# Interface swaps in a nanobody against a cupin protein

The starting design was a 119-residue nanobody that sat mainly against the surface loops of a cupin type-2 domain-containing protein from Alphaproteobacteria.

Target: MPQKKKIDVPSLPAKIGTLYPPPYHTNTRARVKRALGDTAGLTQFGVNMTTLPPGTWSALPHWHEKEDEFVYIVSGHPTLVYGDTEEQLAPGDCAGFKAGEEIGHCLQNRTDSDVIVLEVGSRIAGERAYYPGLDLMADTASDAFYHHLDGTPYADIKRRGPDDD

Starting design: EVQLQESGGGLVQAGGSLRLSCAASGRTFSLNVMGWFRQAPGKEREFVAEILWGSGSTYYADSVKGRFTISRDNAKNTVYLQMNSLKPEDTAVYYCAALSWRRPTYDYWGQGTQVTVSS

Computed backbone of the complex, before any changes:
Amino acid sequence: MPQKKKIDVPSLPAKIGTLYPPPYHTNTRARVKRALGDTAGLTQFGVNMTTLPPGTWSALPHWHEKEDEFVYIVSGHPTLVYGDTEEQLAPGDCAGFKAGEEIGHCLQNRTDSDVIVLEVGSRIAGERAYYPGLDLMADTASDAFYHHLDGTPYADIKRRGPDDD
Amino acid sequence: EVQLQESGGGLVQAGGSLRLSCAASGRTFSLNVMGWFRQAPGKEREFVAEILWGSGSTYYADSVKGRFTISRDNAKNTVYLQMNSLKPEDTAVYYCAALSWRRPTYDYWGQGTQVTVSS
């Protein structure tokens, strides 16, 4: 049978959890991410379908040095954390985060139903992300990926989900 | 803002059981997660268990899976750690901790309660 161009999202492999080093992995243990853009062979930006079960954050509050980020709420009512502000979103709502804007952002599911978010981000070589108030930096050019602000890599980087310490 | 008070520690023989309690007071509506950590002499503090305040989902360190159970009583703002099949290696000071929606890591800590498991 011919290969269909449409992506069958429910059938895609799910990445559960994140690579955050302890203790930063706690709020993302149950995050489910499916790579739509990579599945389609797209290289210039990432497109992910992300499910946040109750209590789960999309990420730590963060900002990107070089890469723009955009989110569209498919289902549920997450709280958008943006610096010192909080705003509940609804299906159909969206937000954009410009590269270099040093204001941490993330989504949190403070409700008792799943949240589903379409996430889009540009891909630019030498990208770094920062986490306001934390001794944590992501460096896409580094094999370790996560570093202390002094440049020292975190040890024992692995995906941490519901069954990990 | 949030205060945590542990109780229930003590001396127990290997194979025995002990139940720890942690009562939270203050702005408890801001909490997302409560958990237990422990620190043995000369060792780093380590994760034991945690429970999501709203959903009740629980997560455990590998070293305690099947032996320890975390639970909550939201009406009393209290979490419990039921410790069964205790081993000498479980000897430590046990800390209750809490994580709020506004902080990415555990920011609230109790003073700790000693658990000693004799062989």

All structures and effects on binding here are computed predictions, plausible perhaps, but never measured. Numbering is sequential along each chain and follows no antibody scheme.

In the binder's CDR3, W101 lay across target G55, W57 and Q108 through R110, while L99, P104 and T105 covered target Y24, T26, N27, W57 and L134. CDR1's N32 hydrogen-bonded to target N27 and the G55 backbone, and CDR2's E50 formed a salt bridge with target R29. Each mutant carried swaps in the binder and was compared with the working design, the best up to that point.

## Y59Q and R103Q

Y59 in CDR2 rested against target R29, and R103 in CDR3 grazed target N27 and W57. The modelled interface deteriorated. Q103 kept those light contacts, but Q59 only brushed target R29 and P162 through D164, suggesting that the ring supported the arginine better.

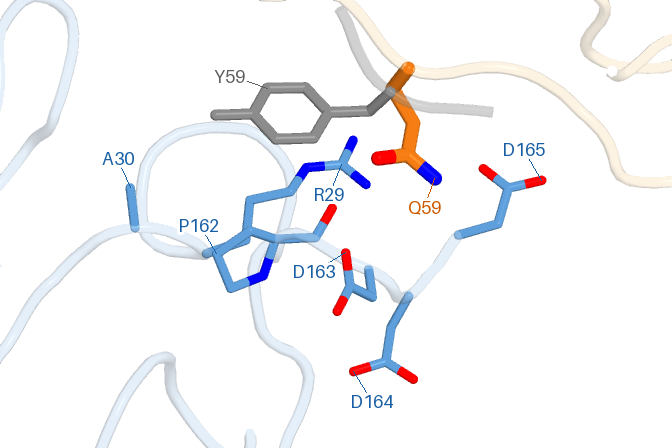
Y59Q near target R29 and P162, with the old side chain gray, the new one orange and target residues blue. Here and below, any dashes link polar atoms that lie close in one sampled model; some don't hold up in repeat predictions, and the text doesn't count them.

## L99E and P104V

L99 lay against target T26 and N27; P104 met target W57 and L134, its backbone hydrogen-bonding to N27. The modelled interface deteriorated sharply, leaving no reliable placement for the binder. Burying a charge or losing proline's rigidity could have been responsible.

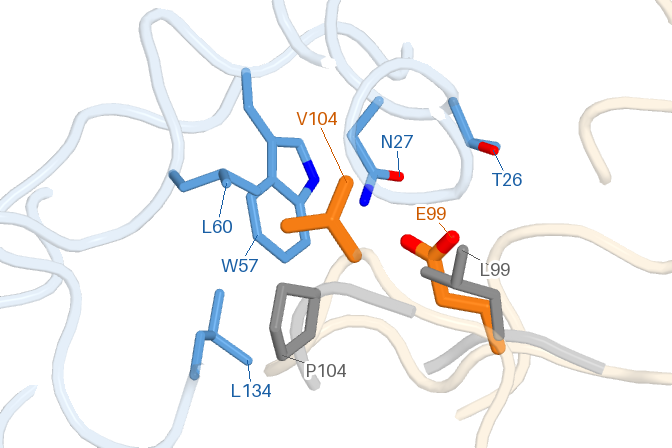
L99E and P104V overlaid on the earlier pose, near target T26, N27 and L134.

## L99I and Y106V

In CDR3, L99 covered target T26 and N27, while Y106 skimmed T26. This pair made the modelled interface deteriorate. I99 held only target T26 and V106 had no stable partner, although P104 gained target L60. Isoleucine, branching nearer the backbone, may have fitted less well.

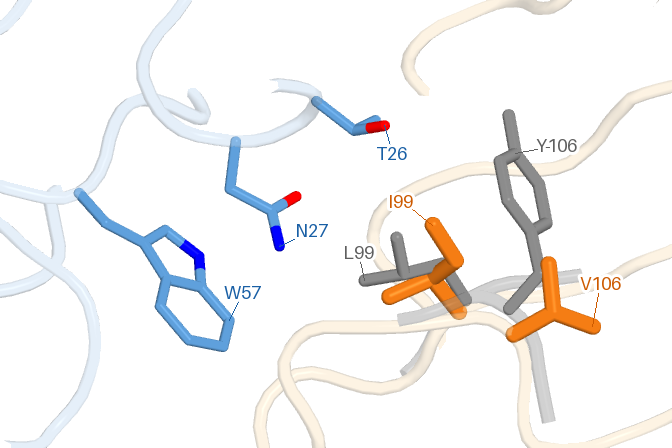
L99I and Y106V beside target T26 and N27.

## R102Y and R103S

These CDR3 arginines made glancing contacts, R102 with target E86 and R103 with target N27 and W57. The modelled interface improved, and the mutant became the working design. Y102 added only a light touch on target R110, so contacts explain little. Removing positive charge near that arginine may have helped.

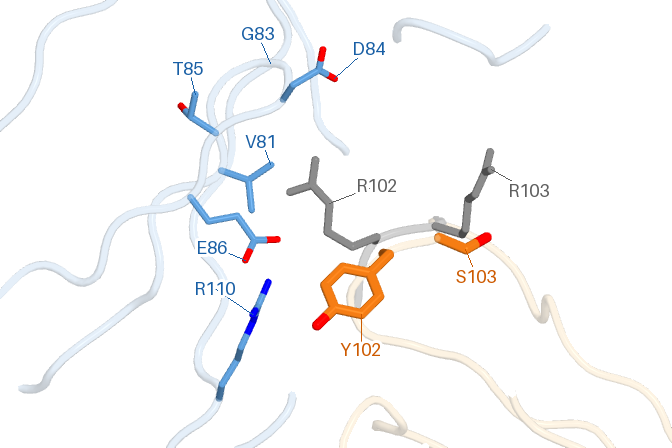
R102Y and R103S near target E86 and R110.

## Y102W, S103F and P104K

Y102 brushed target E86 and R110, S103 brushed target N27 and W57, and P104 engaged target N27 and L134. A large deterioration of the modelled interface followed, with no dependable pose. Three larger side chains may have crowded a loop that had also lost its proline.

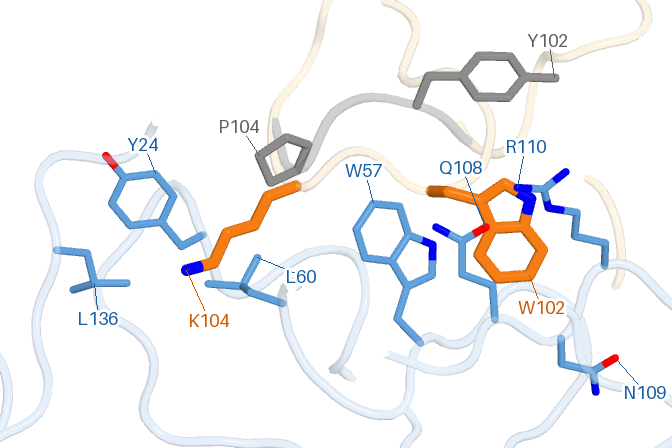
Y102W and P104K overlaid on the earlier pose, near target W57, L60 and R110.

## N32Y, L52A and W101T

N32 bonded to the target's G55 backbone, L52 in CDR2 grazed target P54, and W101 spanned the patch around target Q108. The modelled interface deteriorated greatly, and the binder's position became uncertain. Losing tryptophan's broad ring is a plausible cause, though no swap was isolated.

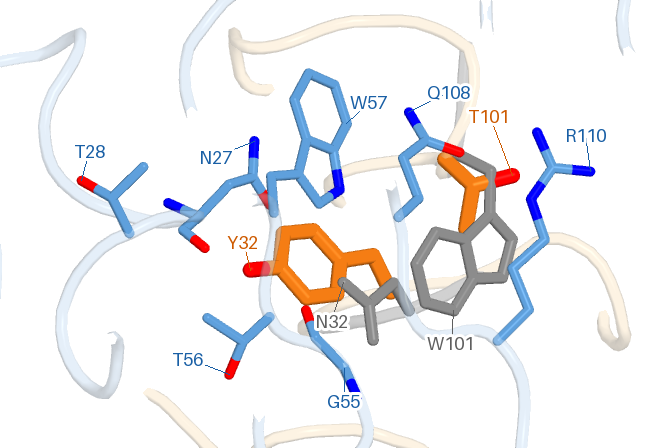
N32Y and W101T overlaid on the earlier pose, near target G55, W57 and Q108.

## S103R and Y106R

S103 lightly met target N27 and W57, as Y106 did target T26. With both swapped, the modelled interface deteriorated severely and no trustworthy pose emerged. The starting design had accommodated R103, so suspicion falls on Y106R or the combined positive charge.

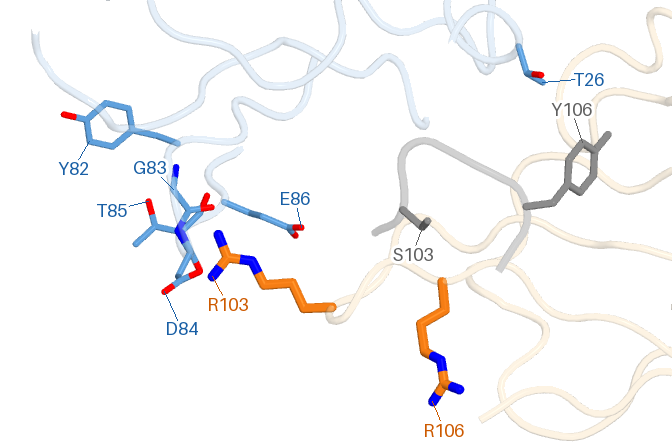
S103R and Y106R overlaid on the earlier pose, near target T26, D84 and E86.

## W101Y and Y102K

W101 covered target G55, W57 and Q108 through R110, with a backbone hydrogen bond to Q108; Y102 skimmed target E86 and R110. The modelled interface deteriorated. Y101 retained only target R110, and K102 made faint contacts. Gains elsewhere, including a bond from the S103 backbone to target N27, apparently could not offset the smaller ring or added charge.

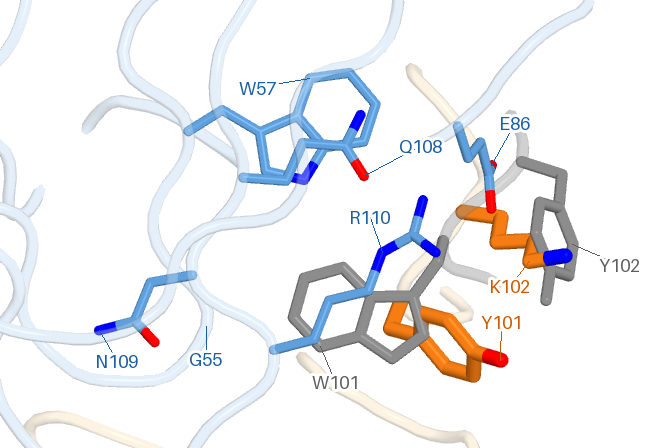
W101Y and Y102K among target W57, E86, Q108 and R110.

## L99N and W101Q

L99 sat against target T26 and N27, and W101 against the patch around target Q108. Here the modelled interface deteriorated steeply, without a credible pose. Polar amides probably could not replace the hydrophobic surface these residues had buried.

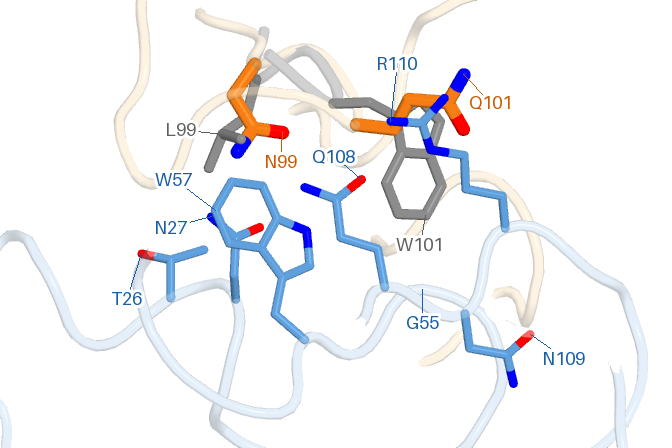
L99N and W101Q overlaid on the earlier pose, near target T26, N27 and Q108.

## E50R, S103G and P104I

E50 paired with target R29, S103 grazed target N27 and W57, and P104 met target N27 and L134. The modelled interface deteriorated drastically, and placement was unreliable. The charge reversal likely repelled target R29, while adding glycine and removing proline may have loosened CDR3.

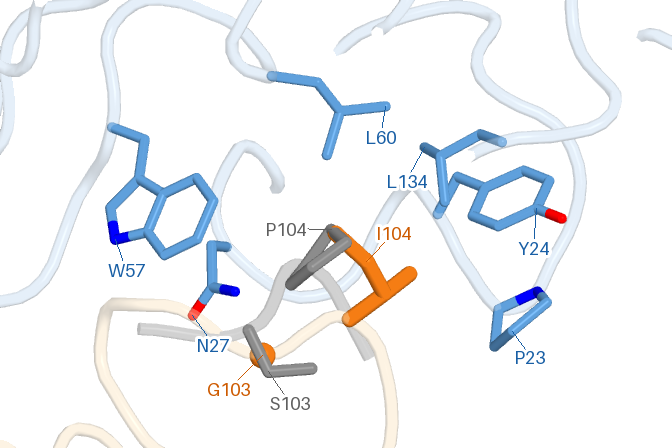
S103G and P104I near target N27, W57 and L134.

## L52Y and L99R

L52 just reached target P54, while L99 leaned on target T26 and N27. The swaps brought a large deterioration in the modelled interface, with no settled pose. Arginine may have been too long and polar for leucine's site, though the tyrosine could also have interfered.

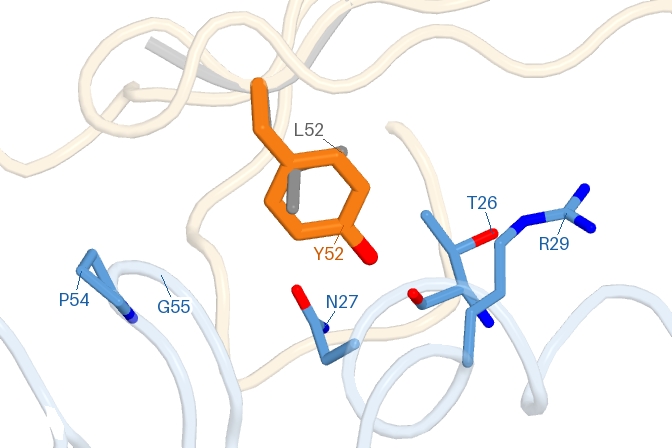
L52Y overlaid on the earlier pose, near target R29, P54 and G55.

## L99Q, W101Q and T105F

L99 contacted target T26 and N27, W101 the patch around target Q108, and T105 target P23 and Y24. The modelled interface deteriorated heavily, and the binder could not be placed reliably. Two hydrophobic anchors were presumably lost, obscuring any effect of the phenylalanine.

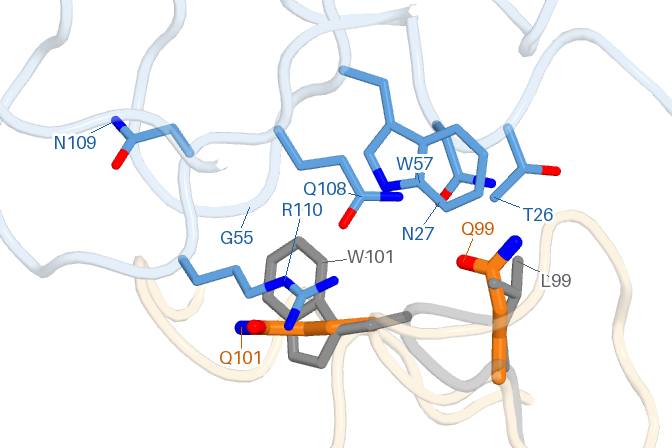
L99Q and W101Q overlaid on the earlier pose, near target T26, W57 and Q108.

## L52I and W53L

In CDR2, L52 grazed target P54 and W53 had no consistent partner. The modelled interface improved, so both swaps were carried forward. I52 brushed target P54 and G55, while L53 still lacked a stable contact. These contacts do not explain the gain; the loop's own shape may have mattered.

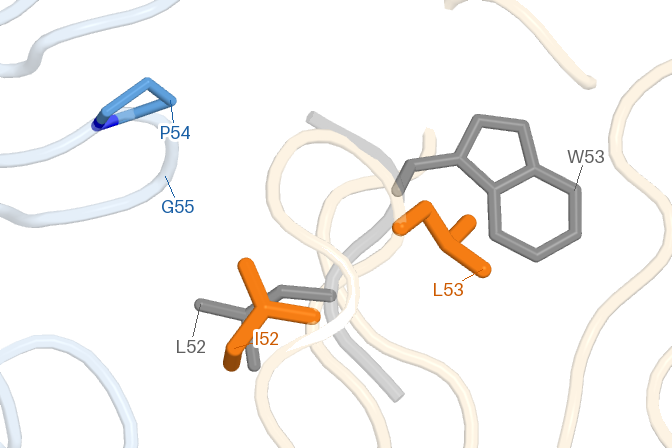
L52I and W53L beside target P54 and G55.

## G54L, T105V and D107N

Neither G54 in CDR2 nor D107 in CDR3 held a lasting contact, whereas T105 rested on target P23 and Y24. The modelled interface improved, making this the working design.

L54 now reached target R110 and T111, and V105 kept threonine's partners. Binder S55 gained target P54, and framework F47 met target D165, although binder D62 also came near that like charge. Leucine's added surface and valine's nonpolar fit may both have helped, but their shares cannot be separated from that of D107N.

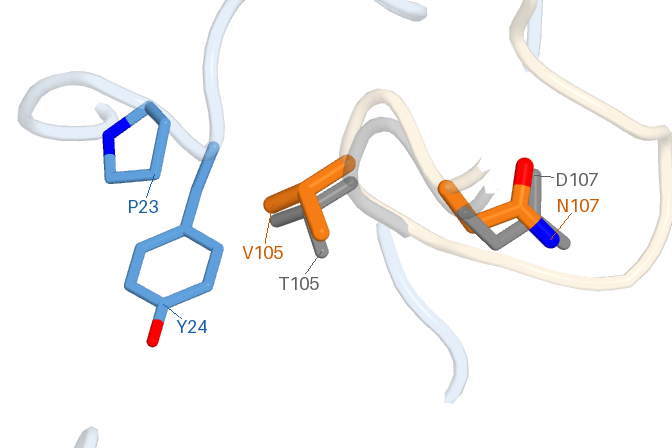
T105V and D107N with target P23 and Y24.

## E50S, L54V and L99V

E50 formed the salt bridge to target R29, L54 lay on target R110 and T111, and L99 on target T26 and N27. Shortening all three made the modelled interface deteriorate. S50 lost the bridge, V54 shifted to target T111 and D112, and V99 only skimmed leucine's partners. The lost reach probably outweighed new contacts from binder S103 and Y106.

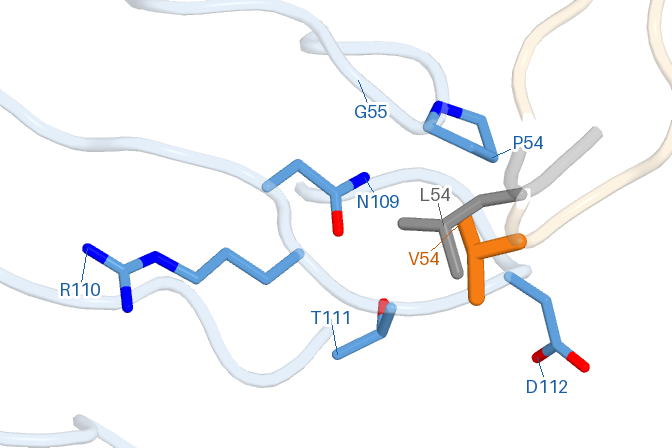
L54V near target R110, T111 and D112.

## E50G and S55I

In CDR2, E50 paired with target R29 and S55 rested against target P54. The modelled interface deteriorated. I55 added target D112, and L54 traded target R110 for D112, but G50 held nothing. Loss of the salt bridge, shared with the previous mutant, is a likely contributor.

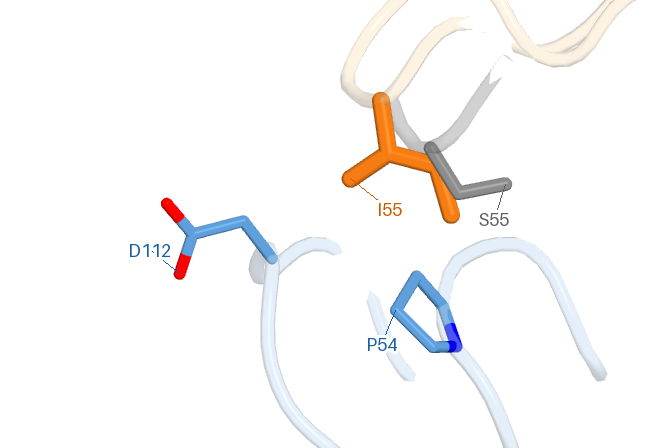
S55I beside target P54 and D112.

## N32T and L54Y

N32 hydrogen-bonded to the target's G55 backbone, and L54 covered target R110 and T111. The modelled interface deteriorated sharply. T32 merely grazed target N27, while Y54 lay against target P54, G55 and R110. Binder V33 and P104 gained contacts, but S55 lost target P54 and framework K65 lost a salt bridge to target D163. The missing hydrogen bond or the bulky ring may have shifted the binder.

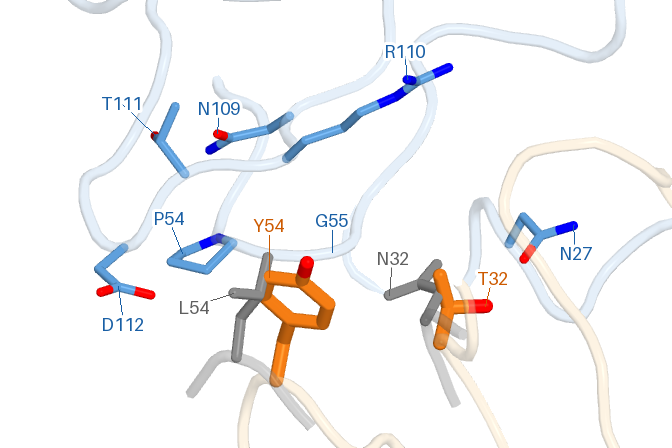
N32T and L54Y near target N27, P54, G55 and R110.

## The final design

The best design combined L52I, W53L, G54L, R102Y, R103S, T105V and D107N. Its modelled interface was greatly improved over the start and confidently predicted.

Final design: EVQLQESGGGLVQAGGSLRLSCAASGRTFSLNVMGWFRQAPGKEREFVAEIILLSGSTYYADSVKGRFTISRDNAKNTVYLQMNSLKPEDTAVYYCAALSWYSPVYNYWGQGTQVTVSS

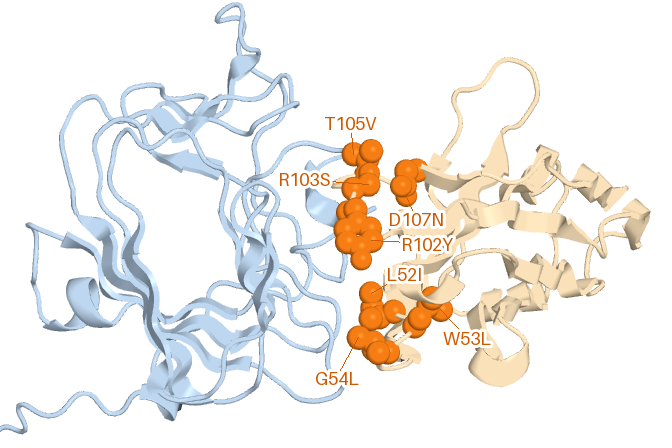
The final complex, with the target pale blue, the binder pale orange and side chains changed from the start as orange spheres.

## What this target wants

The predictions favored a hydrophobic CDR3: a broad tryptophan at 101 over target G55 and Q108 through R110, leucine at 99 against target T26 and N27, proline at 104 on target L134, and a compact valine at 105 on target P23 and Y24.

Around that core, they favored asparagine at 32 to bond with the target's G55 backbone, glutamate at 50 and tyrosine at 59 for target R29, and leucine at 54 for target R110 and T111. Framework F47 and K65 extended the interface to the target's acidic tail.

Gains came mostly where the binder had made little contact. The predictions argued against shrinking W101, putting polar or β-branched residues at 99, replacing P104, removing the acid at 50 or adding positive charge to CDR3. Because every mutant combined swaps, each preference remains an inference.